Substitutions in a minibinder against an RsbRD N-terminal domain protein

The target is the RsbT co-antagonist protein RsbRD N-terminal domain-containing protein from a Deltaproteobacteria bacterium.

Target sequence: MDLKERMLKSKGVILRSWYEHLLSTYPPETARFMKREPNQFANPVGHTIRRGMEAVLEGFLQGSGEDSISAPLDSIIRIRAVQSFTPSQAIAFVLHLKWILRDSLREDIMENRVSTAELETWDSRVDRIALLAFDIYMKCRETIYENRVNEVKNQSFRLLKRANLVVELPDTKIDPDPGNT

Starting binder: MFEEIIIVLLYMLRMGKVDFAIDALYFLIGEAGGNKKRKRKLKRALKKLKKYAENGSENLEDIYDEVLEIYQ

The two are predicted to dock like this:
């Protein structure tokens, strides 16, 4: 059985170890709940993260391009960016995949069934995914800050308009949200 | 993604992590899209949470309940 086929058959074990590592970044009570509750309606956060990690791992093992990994990775990273993790805390679990893969391949490495070049290729793929995760994290934070800035601008504009300090232009999109004052 | 971040918001409110709850609300307002009813409810919760952060003139438990209604 070739290496890729063995890894795909072990995907479930790899995913469980990887998910448990991610959970170690949460408070213990939260980690226990996320681990034990797979139902998407009772645990949508844990369900989305686990499914995202499964899709990233599948794409990684298949040798898929970054475009196919980007969407499931985005699902994980946006949640973690909102959960108040720093950039490094939010994305470090991606780098840990290198160790999980080596642990899964321990016997194959010891018996020279995995070349140094194959390991370096996988390390390089993990590094690129981590850089992609960093870009996703930063874009999520930028979007949050843009929304905050726009709300401050809209509030300031409404306050200045009530105080008669600005001229309202009929076709100007100063406040793009017509449903809320 | 909306449901996931609502749960994150509820957690932040329960823990008293007001600054992070504000961030989650800004995220959710962006994710509400054209759903004007949902966006209005989120902006109301944001306004109340900002008042709480500035001078304590709101109730975190009431804000929590309002957000829970959006989820349910």
């Amino acid at each position: 059985m070739d290496l890729k086929e063995r890894m795909l058959k072990s995907k479930g074990v790899i995913l469980r170890s990887w998910y448990e590592h991610l959970l170690s970044t949460y408070p213990p009570e939260t980690a226990r709940f996320m681990k034990r509750e797979p139902n998407q309606f009772a645990n949508p956060v844990g369900h989305t993260i686990r499914r995202g990690m499964e899709a990233v791992l599948e794409g990684f093992l298949q040798g898929s391009g970054e475009d196919s990994i980007s969407a499931p990775l985005d699902s994980i990273i946006r949640i973690r960016a909102v959960q108040s993790f720093t950039p490094s805390q939010a994305i470090a679990f991606v780098l840990h995949l290198k160790w999980i893969l080596r642990d899964s391949l321990r016997e194959d490495i010891m018996e020279n069934r995995v070349s140094t070049a194959e390991l370096e290729t996988w390390d390089s793929r993990v590094d690129r995914i981590a850089l992609l995760a960093f870009d996703i994290y930063m874009k999520c934070r930028e979007t949050i800050y843009e929304n905050r800035v726009n709300e401050v601008k809209n509030q300031s504009f409404r306050l200045l308009k009530r105080a008669n300090l600005v001229v309202e232009l009929p076709d100007t999109k100063i406040d793009p949200d017509p449903g809320n004052t | 993604m909306f449901e996931e971040i609502i749960i994150v918001l509820l957690y932040m409110l329960r823990m008293g992590k007001v600054d992070f709850a504000i961030d989650a609300l800004y995220f959710l307002i962006g994710e509400a899209g054209g759903n004007k009813k949902r966006k209005r409810k989120l902006k109301r919760a944001l306004k109340k949470l900002k008042k709480y952060a500035e001078n304590g003139s709101e109730n975190l438990e009431d804000i929590y309940d309002e957000v829970l209604e959006i989820y349910q």

All structures and outcomes here come from computational prediction, and none has been measured.

The first mutant is F27R+Y71F. Binder Phe27, in helix 2, rests against target Arg78, Val82, Cys140 and Ile144, while binder Tyr71, in helix 4, only grazes target Phe41 and Pro44. The pair appears strongly detrimental to predicted binding, and the starting design remains the current lead. No reliable bound arrangement emerges. Placing a charge against a largely nonpolar patch is a plausible cause, though neither substitution is tested alone.

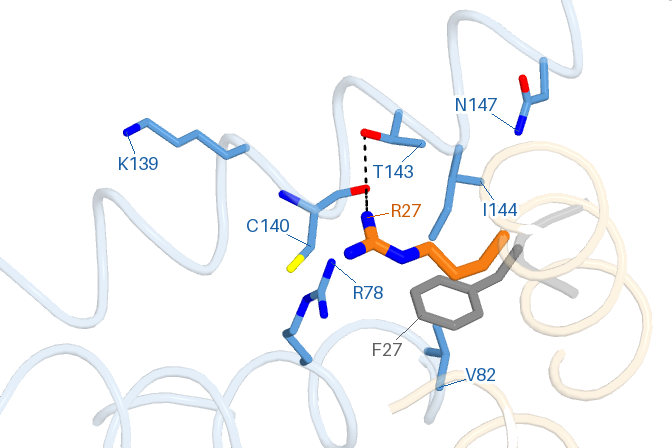
F27R beside target Arg78, Val82, Cys140 and Ile144, with the old side chain gray, the new one orange and target residues blue. Here and below, any dashes link polar atoms that lie close in one sampled model; the discussion ignores those that don't recur across predictions.

Next is D23L+F27L. Binder Asp23, a helical turn from Phe27, forms salt bridges with target Arg141 and Arg148 and shares Phe27's contact with target Ile144. With both leucines in place, the binder is predicted to roughly match the current lead, which stays. Leu23 meets target Val82, and Leu27 meets target Val82, Cys140, Thr143 and Ile144. New packing, including binder Ala24 against target Val82, may offset the lost salt bridges.

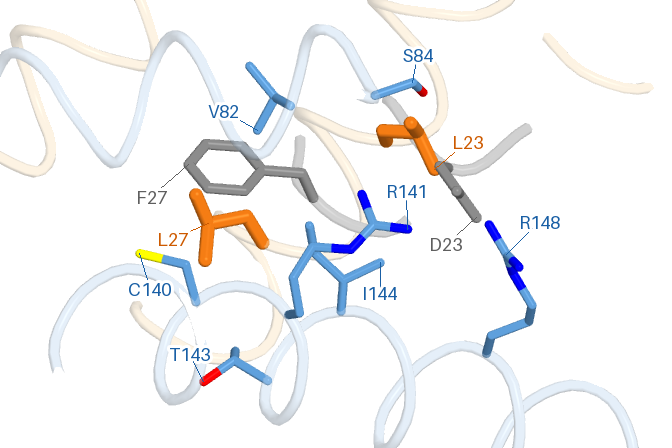
D23L+F27L with target Val82, Cys140, Arg141, Ile144 and Arg148.

Y26F removes a hydroxyl from helix 2. Binder Tyr26 lies along target Asn147, Arg148 and Glu151, with a backbone hydrogen bond to Asn147. Predicted binding with Y26F improves, and this mutant becomes the current lead. Phe26 keeps the same contacts, so they do not explain the gain.

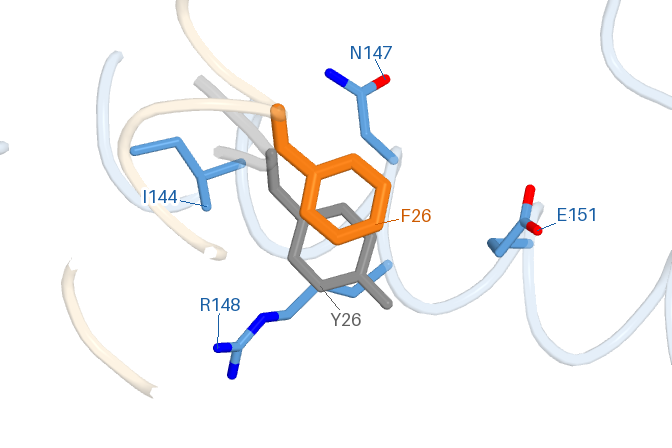
Y26F with target Ile144, Asn147, Arg148 and Glu151.

D23L is now made by itself, replacing the binder aspartate that pairs with target Arg141 and Arg148. In this binder, D23L sharply reduces modelled binding and is dropped. The prediction cannot settle on a complex. Losing the acid beside these arginines probably hurts, but the same leucine is tolerated alongside binder Leu27 and Tyr26, so the cost seems to depend on its neighbours.

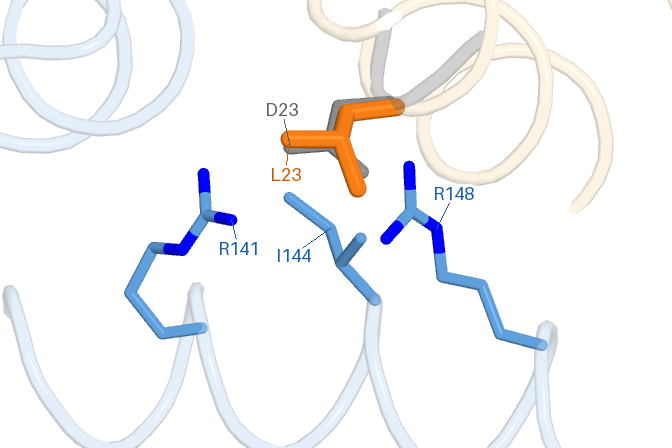
D23L laid onto the earlier design's pose, with target Arg141, Ile144 and Arg148.

M12F+F26Y changes binder Met12, which touches target Gln83 from helix 1, and restores the hydroxyl on the ring facing target Asn147, Arg148 and Glu151. The combination appears highly beneficial to computed binding and becomes the current lead. The binder shifts on the target, and Phe12 reaches target Val45 and Val82 as well as Gln83. Binder Val8 gains target Pro44, Val45 and Ile79, while binder Met1 and Glu4 give up contacts there. Tyr26 adds target Ile144 and a hydrogen bond to target Glu151. Since this mutant differs from the start only by M12F, the gain over the start belongs to Phe12, whose ring probably helps by spanning the target's valines.

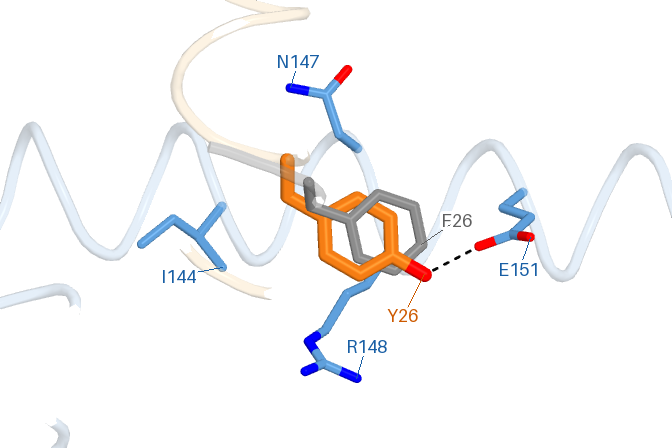
F26Y with target Ile144, Asn147, Arg148 and Glu151.

K47R alters binder Lys47, in helix 3, which has no lasting contact with the target. With K47R in place, the binder is expected to perform about as well as the current lead, and the substitution is not kept. Arg47 merely brushes target Asn180, so this exchange of like charges is probably too peripheral to matter.

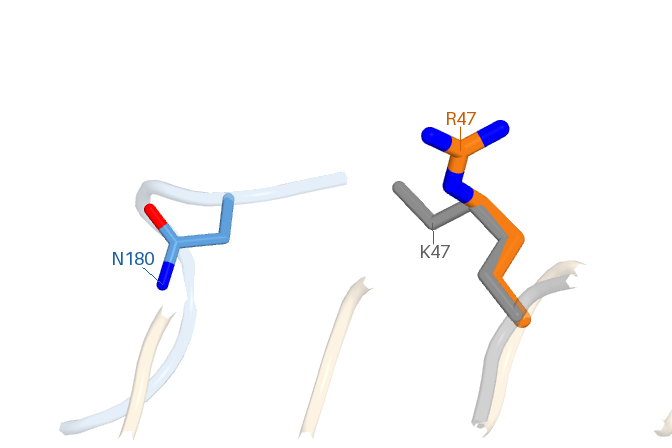
K47R with target Asn180.

E31D shortens binder Glu31, a helix 2 residue in slight contact with target Arg78. Computed binding with E31D holds, and the current lead stays. Asp31 keeps the negative charge and the same faint contact, which likely accounts for the similar result.

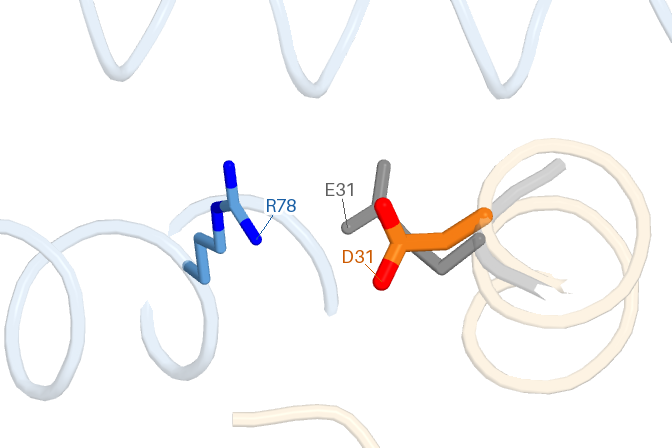
E31D with target Arg78.

F27T puts a small, partly polar residue in place of the binder ring that covers target Arg78, Cys140, Thr143 and Ile144. In this binder, F27T does not appreciably alter predicted binding and is not adopted. Thr27 retains only target Arg78 and Ile144, and binder Asp23 loses its salt bridge to target Arg141. Helix 1 picks up contacts with target Gln40, Thr48 and Ile79, which may compensate. An aromatic ring seems unnecessary at position 27.

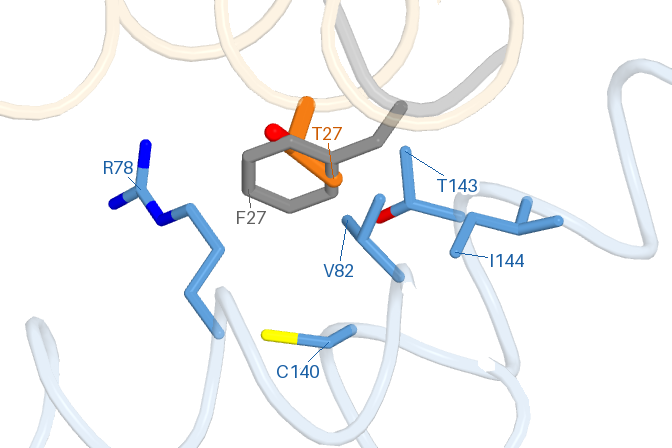
F27T with target Arg78, Val82, Cys140, Thr143 and Ile144.

V8L enlarges binder Val8, which nestles among target Pro44, Val45 and Ile79 from helix 1. V8L appears detrimental to modelled binding, so valine stays. Leu8 keeps only target Ile79, and binder Phe12 loses target Val45. The longer side chain probably fits this spot poorly and holds the helix away from the target's proline and valine.

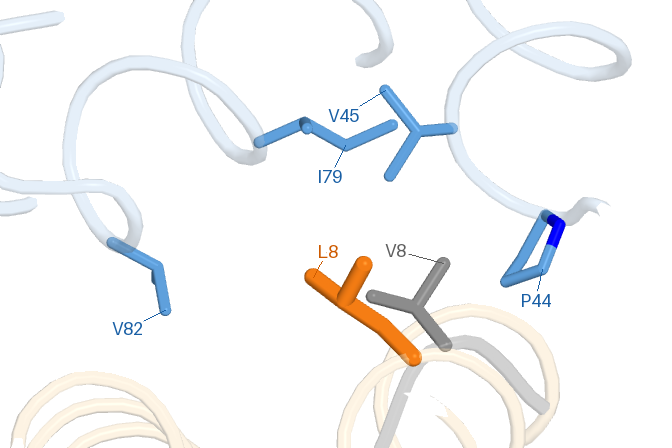
V8L with target Pro44, Val45, Ile79 and Val82.

M1F+Y26H follows. Binder Met1, at the N-terminus, touches target Asp74 and Arg78. Binder Tyr26 lies against target Ile144, Asn147, Arg148 and Glu151, hydrogen bonding to Asn147 and Glu151. With both substitutions in place, the binder is predicted to underperform the current lead by a wide margin, and they are discarded. Phe1 contacts target Ala71 and Arg78. His26 still reaches target Ile144, Asn147 and Arg148 but loses Glu151. The smaller, more polar ring may cover this target helix less well, although Phe1 could equally be responsible.

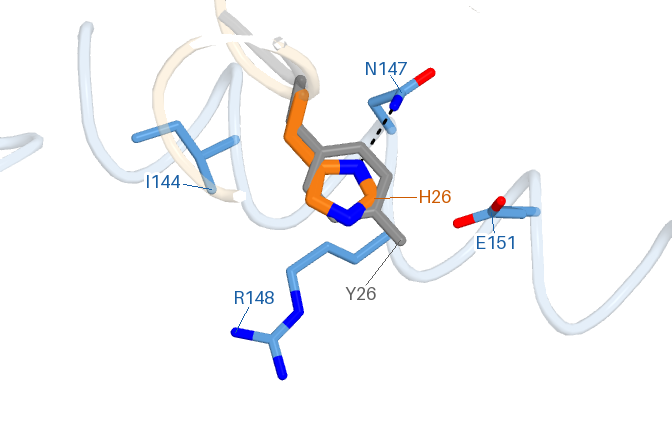
Y26H with target Ile144, Asn147, Arg148 and Glu151.

F27L returns as a single substitution, replacing the binder ring that meets target Arg78, Cys140, Thr143 and Ile144. Predicted binding with F27L improves, making this the current lead. Leu27 preserves those contacts and adds target Val82, while binder Glu4 gains target Thr48. Leucine probably fits this patch more snugly than a flat ring does, and fills it more fully than threonine.

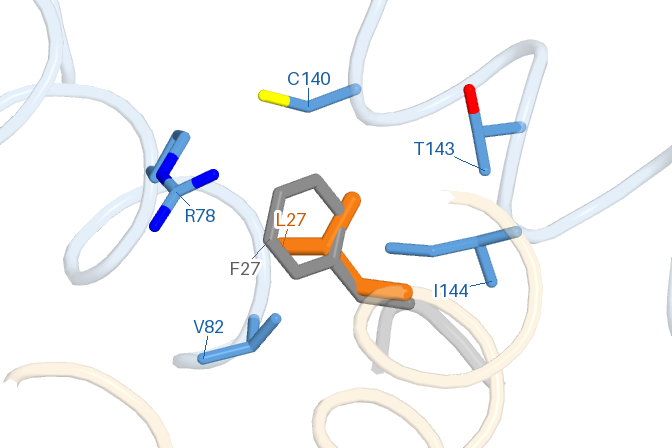
F27L with target Arg78, Val82, Cys140, Thr143 and Ile144.

K36P changes binder Lys36, a helix 3 residue that does not consistently reach the target. In this binder, K36P leaves computed binding essentially unaltered and is not carried forward. Pro36 has no regular partner either, which probably explains why such a different residue has so little effect.

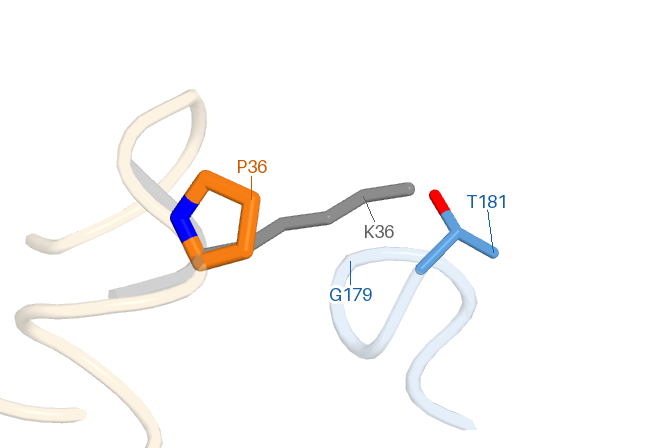
K36P with target Gly179 and Thr181.

F20D+D23F swaps a ring and an acid within helix 2. Binder Phe20 touches target Gln83, while binder Asp23 touches target Val82 and Ile144 and forms a salt bridge with target Arg141. The swap appears inconsequential for predicted binding, and the current lead stays. Asp20 still meets target Gln83, and Phe23 lies against target Val82, Ser84 and Ile144. Packing by the new ring may make up for the salt bridge, though the two effects cannot be separated.

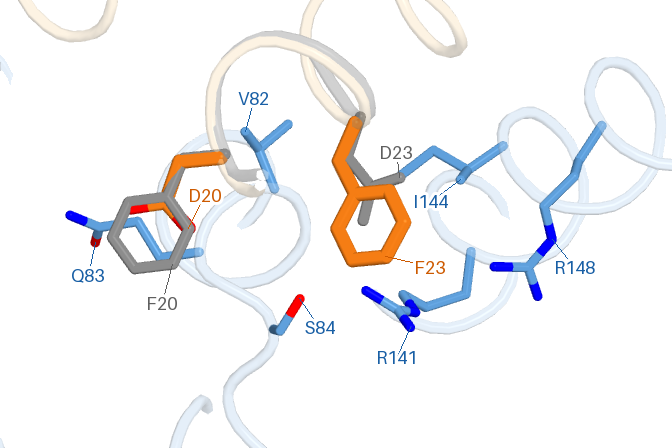
F20D+D23F with target Val82, Gln83, Ser84, Arg141 and Ile144.

I5W+R14I alters helix 1, where binder Ile5 leans on target Arg78 and binder Arg14 hydrogen bonds to the backbone of target Phe41. With the pair in place, the modelled binder underperforms the current lead and is set aside. Trp5 spreads across target Arg78, Ile79 and Val82, but Ile14 makes no stable contact. Binder Val8 loses target Val45, binder Phe12 loses target Gln83, and binder Glu4 trades a hydrogen bond to target Ser75 for a salt bridge with target Arg51. Crowding by tryptophan, the missing backbone bond, or both could be the cause.

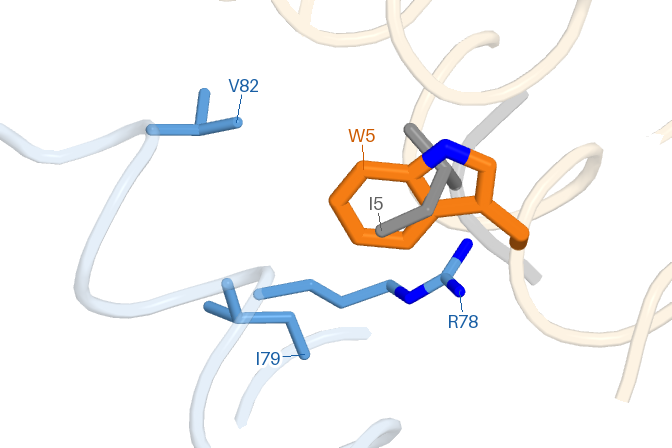
I5W with target Arg78, Ile79 and Val82.

G16A adds a methyl group to binder Gly16, a loop residue with no persistent target contact. Expected binding with G16A holds, and glycine is retained. Ala16 also stays clear of the target, so the methyl likely has nothing to engage.

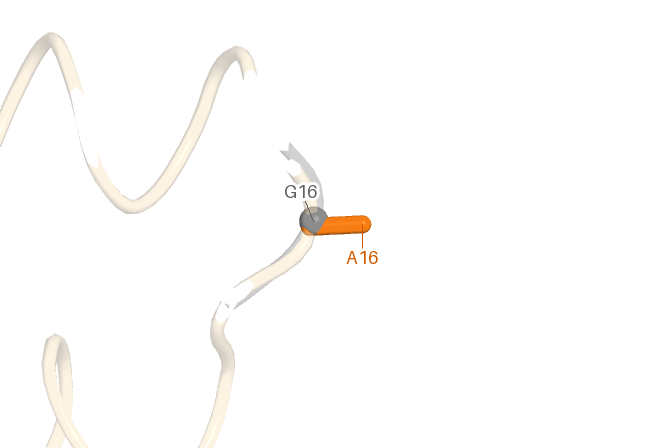
G16A, with no target residue near enough to be drawn.

The best design overall carries M12F+F27L. It is predicted to bind far better than the start, and its interface is modelled with confidence.

Final binder: MFEEIIIVLLYFLRMGKVDFAIDALYLLIGEAGGNKKRKRKLKRALKKLKKYAENGSENLEDIYDEVLEIYQ

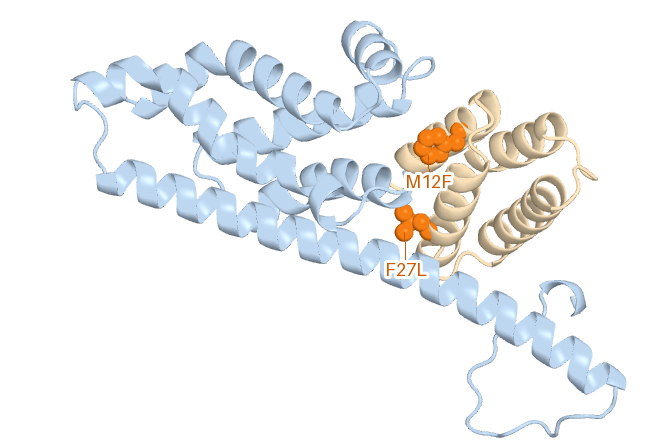
The whole final complex, with the target pale blue, the binder pale orange and the side chains changed by M12F+F27L as orange spheres.

The predictions favor a binder that lays well-fitted nonpolar side chains from helices 1 and 2 around target Val82. On helix 1, they favor phenylalanine at position 12, spanning target Val45, Val82 and Gln83, and a compact valine at position 8 against target Pro44, Val45 and Ile79. On helix 2, they favor leucine at position 27 for the patch around target Val82, Cys140 and Ile144. Position 26 suits a large aromatic ring along target Asn147, Arg148 and Glu151: phenylalanine does better than tyrosine in the starting design, but is untested alongside Phe12.

Polar contacts border this core, with binder Arg14 bonding to the backbone of target Phe41, and binder Asp23, Glu31 and Lys50 pairing with target Arg141, Arg78 and Glu151, respectively. An acid is the safer choice at position 23, although some double mutants manage without it. The substitutions tried at binder positions 16, 31, 36 and 47 make little difference. The predictions disfavor leucine at position 8 and D23L made alone, as well as F27R+Y71F, M1F+Y26H and I5W+R14I, where the loss cannot be assigned to either member of the pair.